Editing an antibody Fv against probable cold shock protein A

The target was the bacterial probable cold shock protein A: MTITGTVKWFNAEKGFGFIARADGPDVFVHYSGIIGQGFRSLAEDDRVQFEISQGKRGPQAVQVQRVEATVGAAAGSSDSG

The starting antibody Fv was: VH: EVQLVQSGAEVKKPGASVKVSCKASGYGFTYSAYYWVRQAPGQGLEWIGEIDLAAGTINFNEKFKSRATLTVDTSTSTAYLELSSLRSEDTAVYYCARTYFEHYWGQGTLVTVSS VL: DIQMTQSPSSLSASVGDRVTITCKASQNVYNNLAWFQQKPGKAPKGLIYSASTLQSGVPSRFSGSGSGTDFTLTISSLQPEDFATYYCQQDFYSPSTFGQGTKVEIK

All structures and binding effects here were computed rather than measured, and may be mistaken.

1. The first candidate made heavy Y31I + light F92W in the starting design, our initial template (each chain is numbered sequentially). Heavy Tyr31 had rested against target Glu13 and Lys14. Light Phe92 had covered target Ser53, Gln54, Gly55, Gln60 and Val62. With these edits, the modelled complex appeared far less stable than the template's, and both were dropped. Isoleucine found no steady partner, while tryptophan kept a backbone hydrogen bond to target Lys56 but lost the packing on target Ser53 and Gln54. The larger ring may have fitted poorly, though neither edit was isolated.

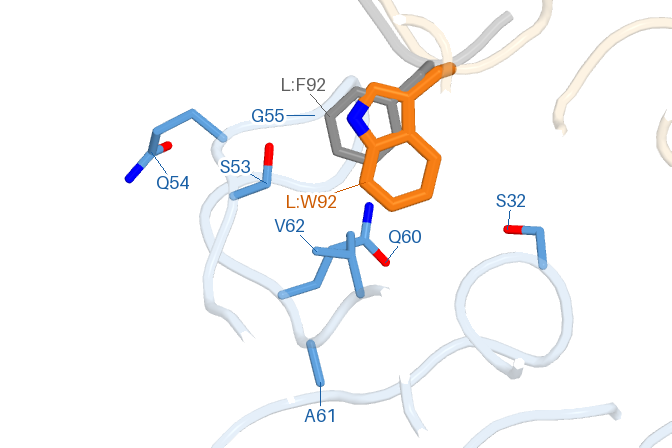
Light F92W near target Ser53, Gly55, Gln60 and Val62, with the old side chain gray, the new one orange and target residues blue. Dashes in these pictures mark polar contacts in a single prediction; some don't hold up in repeat predictions, and the text doesn't count them.

2. Next came heavy F101Y + light S52N. Heavy Phe101, in CDR-H3, had lain against target Tyr31 and Phe39, and light Ser52, in CDR-L2, had grazed target Gln37. This binder was predicted to outperform the template, and replaced it. Tyrosine kept the aromatic packing and added a hydrogen bond to the backbone of target Arg40, a residue that asparagine also bonded. Elsewhere, light Asp91 gained a salt bridge to target Lys56. Adding polar bonds while keeping the ring probably helped, but the credit could not be divided.

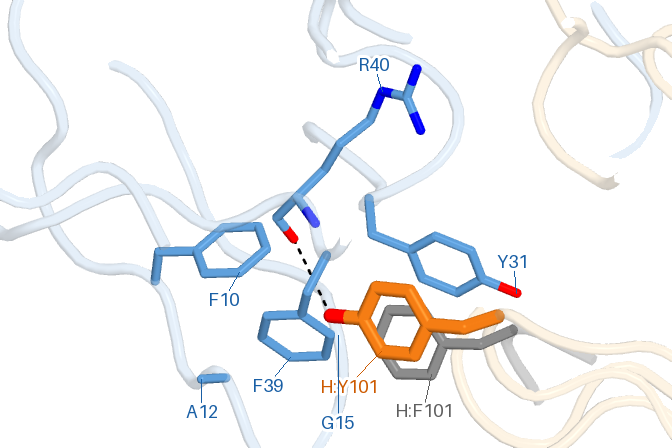
Heavy F101Y beside target Tyr31, Phe39 and Arg40.

3. In heavy T99I + light N32R, the old threonine had only brushed target Tyr31, and the asparagine, in CDR-L1, had hydrogen-bonded to target Ser32. Predicted affinity was far lower than the template's. Isoleucine remained marginal. Arginine still bonded to target Ser32 but brought its positive charge close to target Arg57, making repulsion a plausible contributor.

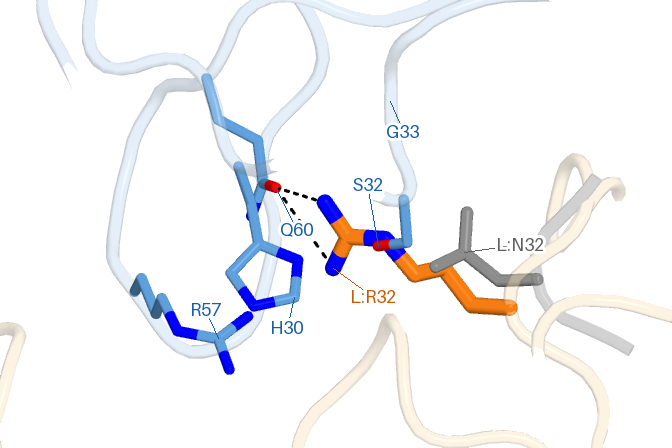
Light N32R with target Ser32 and Arg57.

4. Heavy D52K reversed the charge of a CDR-H2 aspartate that had formed a salt bridge with target Arg57. The complex was computed to be much less stable than the template's. The binder could not be placed reliably, so its new contacts were unknown. Most likely, lysine turned an attraction to the arginine into repulsion.

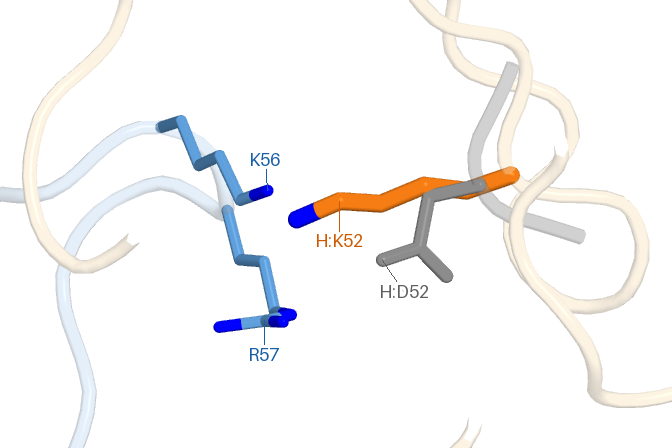
Heavy D52K laid onto the earlier design's pose, near target Lys56 and Arg57.

5. Light N52L put a hydrophobic side chain where asparagine had hydrogen-bonded to target Arg40. In the prediction, this candidate performed like the template, which stayed. Leucine settled against target Gln37 instead, and light Thr53 lost its packing on target Gly38. Apparently this position could trade a polar bond for packing at little cost.

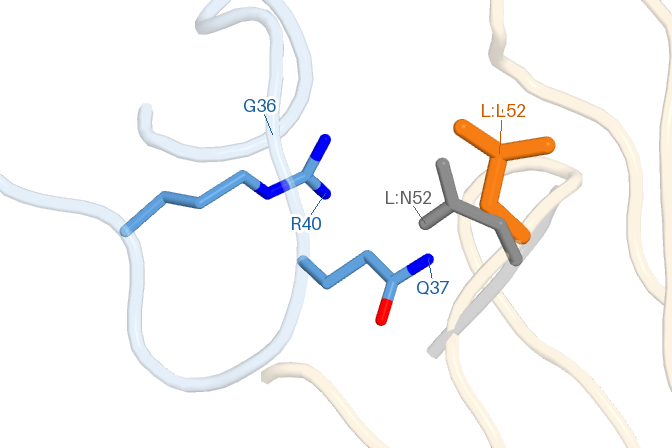
Light N52L among target Gly36, Gln37 and Arg40.

6. Heavy Y31N + light S94V changed a CDR-H1 tyrosine lying against target Lys14 and a CDR-L3 serine lying against target Lys56. Predicted affinity was higher, and this candidate became the template. Asparagine only skimmed target Glu13 and Lys14, while valine maintained the contact with target Lys56. Heavy Ala54 shifted from target Phe16 to Lys14, and heavy Tyr101 gained packing on target Arg40. Valine may have suited the lysine's hydrocarbon stem, although either edit could have driven the gain.

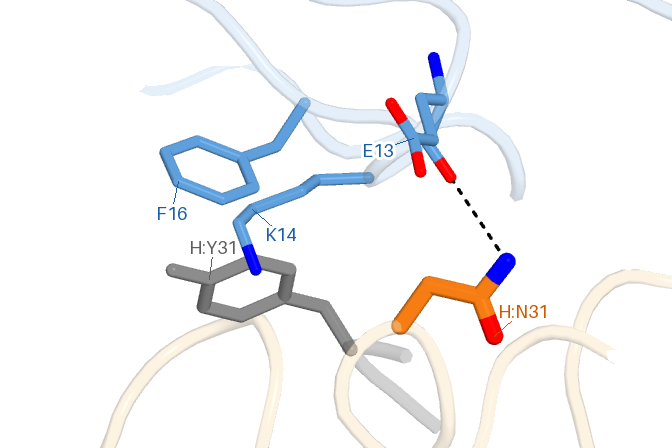
Heavy Y31N near target Glu13, Lys14 and Phe16.

7. Heavy N31T + light F92H replaced that lightly engaged asparagine and the CDR-L3 phenylalanine spanning target Ser53 to Gly55, Gln60 and Val62. The modelled complex appeared less stable than the template's. Threonine met target Glu13. Histidine hydrogen-bonded to target Ser53 but packed only against target Gly55 and Gln60. A smaller, polar ring perhaps could not replace the broad cover of phenylalanine.

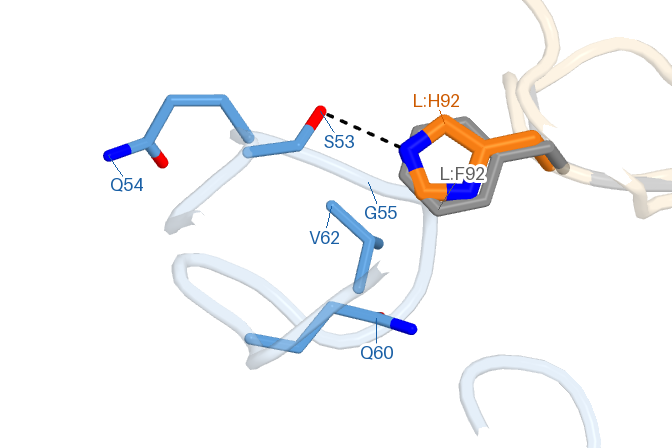
Light F92H with target Ser53, Gly55, Gln60 and Val62.

8. We turn to heavy T30N + light N32L. Heavy Thr30 had scarcely reached target Lys14, whereas light Asn32 had hydrogen-bonded to both the side chain and backbone of target Ser32. The binder was predicted to underperform the template by a wide margin. No dependable binding arrangement emerged. Leucine's side chain cannot form those bonds, which made it the likelier cause, though it was not tested alone.

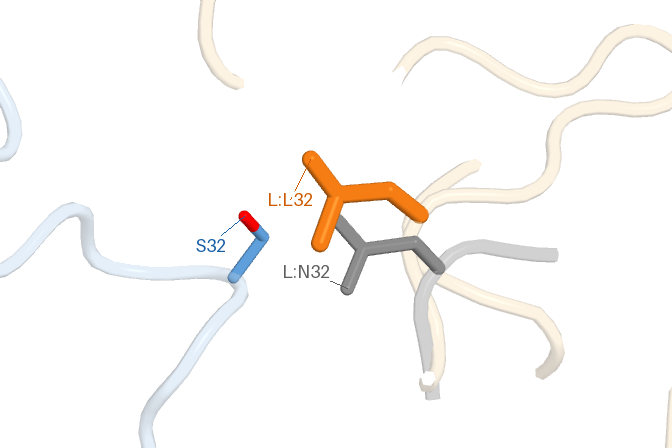
Light N32L beside target Ser32.

9. Heavy G28T added a side chain at a CDR-H1 position with no lasting target contact. Computed affinity was similar to the template's, and the edit was not kept. Threonine just grazed target Glu13, presumably too peripheral a contact to matter.

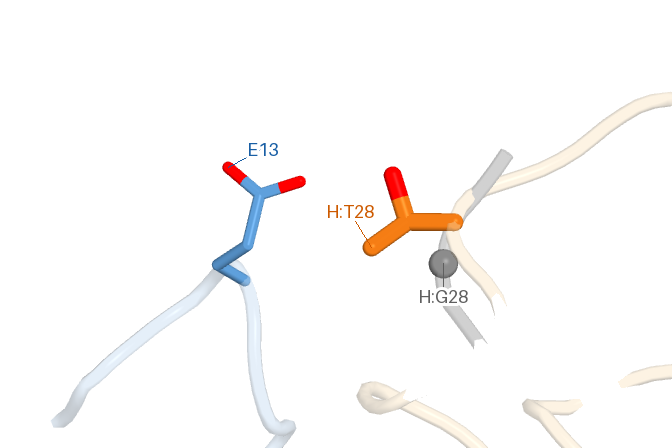
Heavy G28T near target Glu13.

10. Heavy N59Y + light Y30L followed. Heavy Asn59 had bonded to the backbone of target Lys56. Light Tyr30, in CDR-L1, had hydrogen-bonded to target Ser53 and lain across it, Val62 and Gln63. The predicted complex looked far less stable than the template's, and its geometry was too uncertain to assign contacts. Losing the light-chain ring and hydroxyl may have hurt, as may the added bulk on the heavy chain.

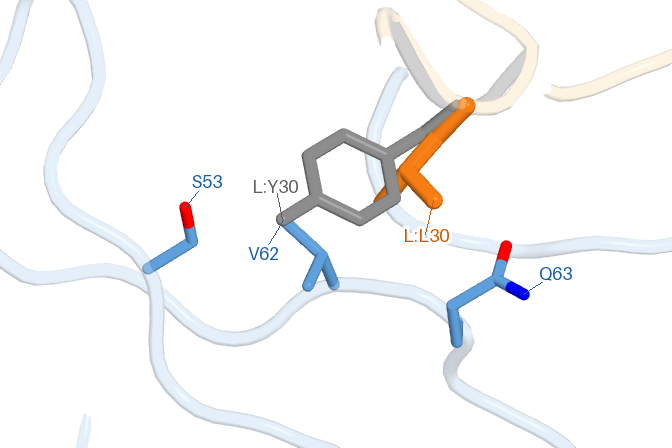
Light Y30L laid onto the earlier design's pose, with target Ser53, Val62 and Gln63.

11. Heavy Y101W + light F92D altered two aromatic residues. The tyrosine had contacted target Tyr31, Phe39 and Arg40, and the phenylalanine had covered the patch around target Gly55 and Val62. This candidate fell far short of the template in the prediction, and no trustworthy pose was found. Tryptophan might have crowded its site, while aspartate would have put a charge on a surface previously covered by a hydrophobic ring.

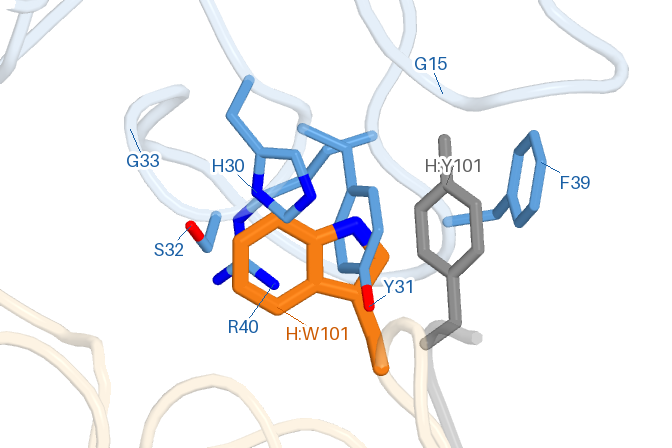
Heavy Y101W laid onto the earlier design's pose, near target Tyr31, Phe39 and Arg40.

12. Heavy A55L enlarged a CDR-H2 alanine that had only brushed target Phe16 and Arg57. Predicted affinity rose, making this the new template. Leucine packed against target Phe16, Phe28 and Arg57, although heavy Asn59 lost its bond to the target backbone. The longer hydrophobic side chain probably filled space against the aromatic rings, and here the gain belonged to a single edit.

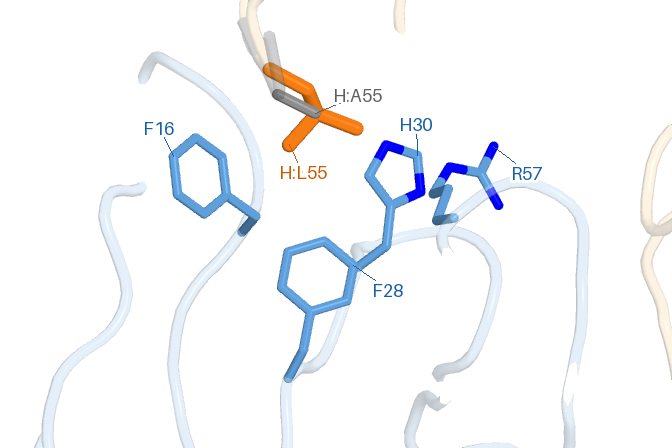
Heavy A55L among target Phe16, Phe28 and Arg57.

13. Heavy Y101K + light D91G replaced the ring against target Tyr31, Phe39 and Arg40, and the CDR-L3 aspartate paired with target Lys56. The modelled complex appeared much less stable than the template's. Lysine held on to target Tyr31 alone, glycine hardly reached target Lys56, and light Asn32 lost its bonds to target Ser32. Lost aromatic packing and a more flexible light-chain loop could both have contributed.

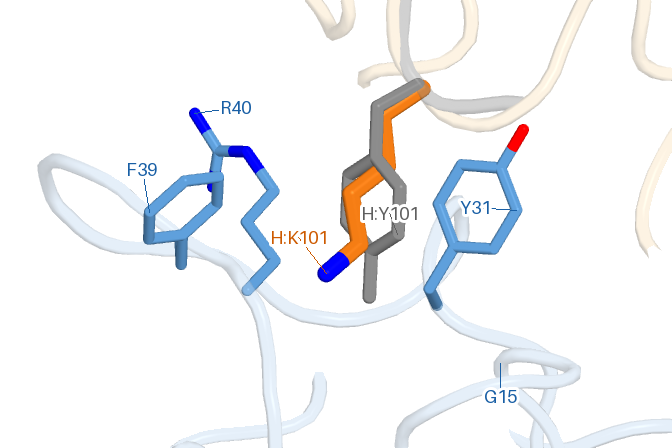
Heavy Y101K with target Tyr31, Phe39 and Arg40.

14. In heavy Y100G + light N31Q, the CDR-H3 tyrosine had bonded to the backbone of target Ala12 and Glu13, and the CDR-L1 asparagine to that of target Ile34. The binder was predicted to match the template, which was retained. Glycine made a backbone hydrogen bond to target Tyr31, glutamine bonded to target Arg40, and heavy Tyr101 picked up target Ala12 and Gly15. These new contacts may have offset the missing ring.

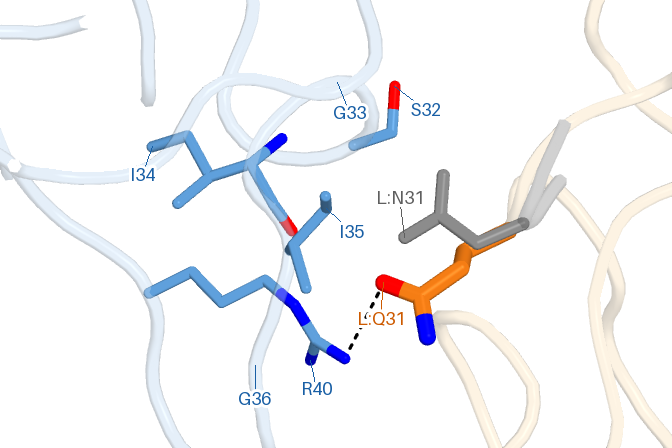
Light N31Q near target Ile34 and Arg40.

15. Light D91E lengthened the acidic side chain that had formed a salt bridge with target Lys56. Expected affinity was about the same, so the template stood. Glutamate made only slight contact with that lysine. The bridge thus seemed dispensable, perhaps because heavy Glu50 also paired with target Lys56.

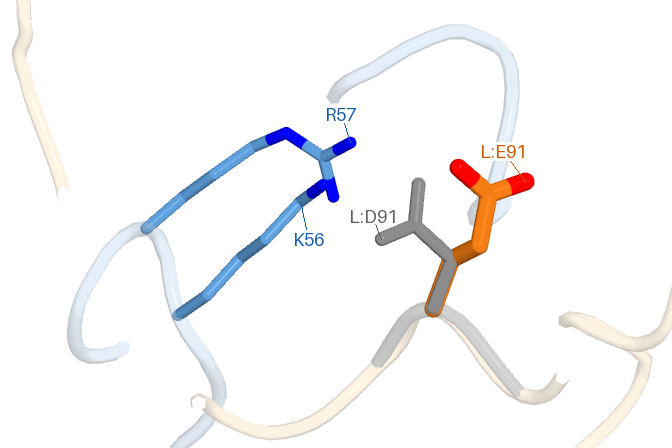
Light D91E beside target Lys56 and Arg57.

16. Heavy Y101K + light N31R put positive charges where tyrosine had engaged target Tyr31, Phe39 and Arg40 and asparagine had bonded to the backbone of target Ile34. The computed complex was less stable than the template's. Lysine again kept only target Tyr31, and arginine leaned on target Ile35. Light Asn32 and Asn52 also lost bonds to the target backbone. The repeated decline suggested a need for the ring at heavy 101, though lysine was never tried alone.

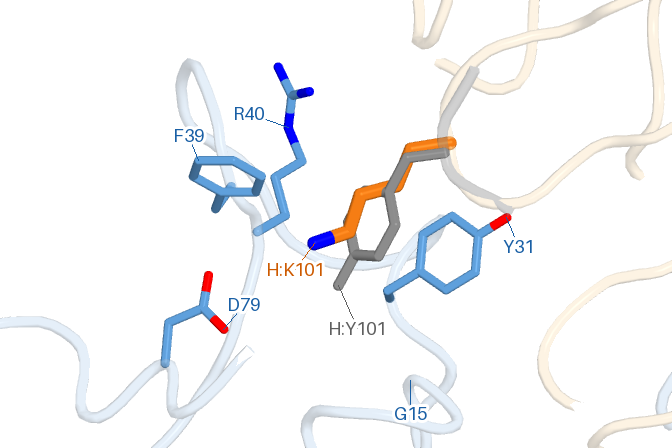
Heavy Y101K among target Gly15, Tyr31, Phe39, Arg40 and Asp79.

17. Heavy T30S + light Y93H changed a threonine skimming target Lys14 and a tyrosine skimming target Ser53, Gln54 and Lys56. Predicted performance was level with the template's, and neither edit was adopted. Serine still grazed target Lys14, and histidine grazed target Gln54. Both positions probably contributed too little for these changes to register.

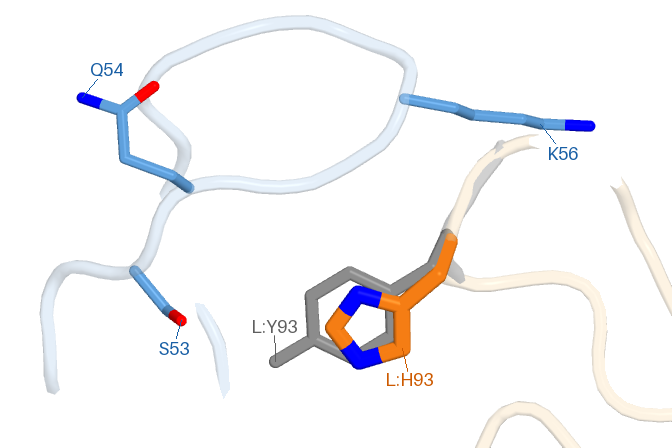
Light Y93H near target Ser53, Gln54 and Lys56.

18. Light Y30W + D91W replaced the tyrosine on target Ser53, Val62 and Gln63 and the aspartate paired with target Lys56. Predicted affinity was lower than the template's. Light Trp30 preserved the old contacts and added target Glu51. Light Trp91 made only glancing contacts, and heavy Glu50 lost its packing on target Lys56. Bulk at light 91 seemed the likelier problem, but the edits were not separated.

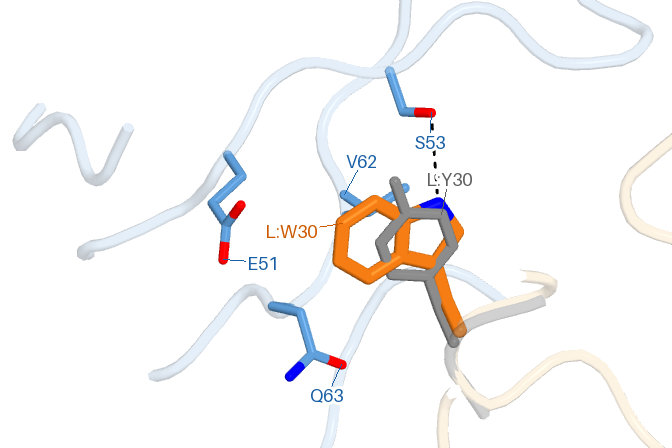
Light Y30W with target Glu51, Ser53, Val62 and Gln63.

The best design overall was candidate 12, carrying heavy Y31N + A55L + F101Y and light S52N + S94V. It was predicted to bind far better than the starting design, with a confidently modelled interface.

Its sequence was: VH: EVQLVQSGAEVKKPGASVKVSCKASGYGFTNSAYYWVRQAPGQGLEWIGEIDLALGTINFNEKFKSRATLTVDTSTSTAYLELSSLRSEDTAVYYCARTYYEHYWGQGTLVTVSS VL: DIQMTQSPSSLSASVGDRVTITCKASQNVYNNLAWFQQKPGKAPKGLIYSANTLQSGVPSRFSGSGSGTDFTLTISSLQPEDFATYYCQQDFYVPSTFGQGTKVEIK

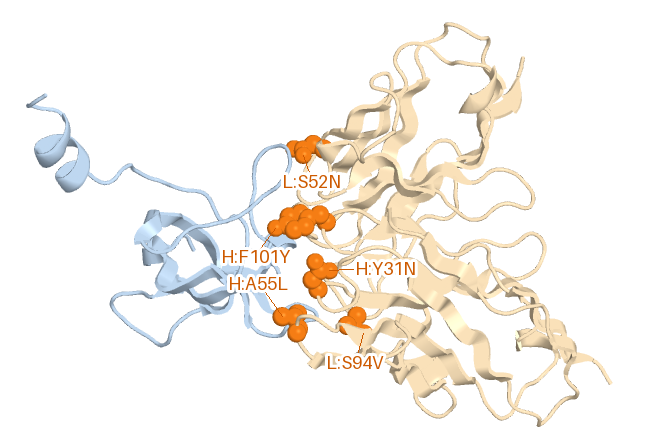
The whole final complex, with the target pale blue, the binder pale orange and side chains that differ from the start as orange spheres.

So what did this target want? The predictions favored well-fitted hydrophobic and aromatic side chains. Leucine at heavy 55, against target Phe16 and Phe28, was the only gain traced to one edit. Tyrosine at heavy 101 joined packing on target Tyr31 and Phe39 with a bond to the backbone of target Arg40. Light Phe92 and Tyr30 covered the surface around target Ser53 and Val62.

Around these, the predictions favored matching polar groups: light Asn32 for target Ser32, and heavy Glu50 for target Lys56, with light Val94 packed alongside. They also preferred aspartate to lysine at heavy 52, although its bridge to target Arg57 was not among the final contacts. Heavy 28, 30 and 100 and light 31, 52 and 93 each tolerated a change, as did light 91 when it stayed acidic.

The predictions argued against positive charge near target Arg57. From paired edits, and so less firmly, they also argued against replacing heavy Tyr101 or light Phe92, against leucine at light 30 or 32, and against glycine or tryptophan at light 91.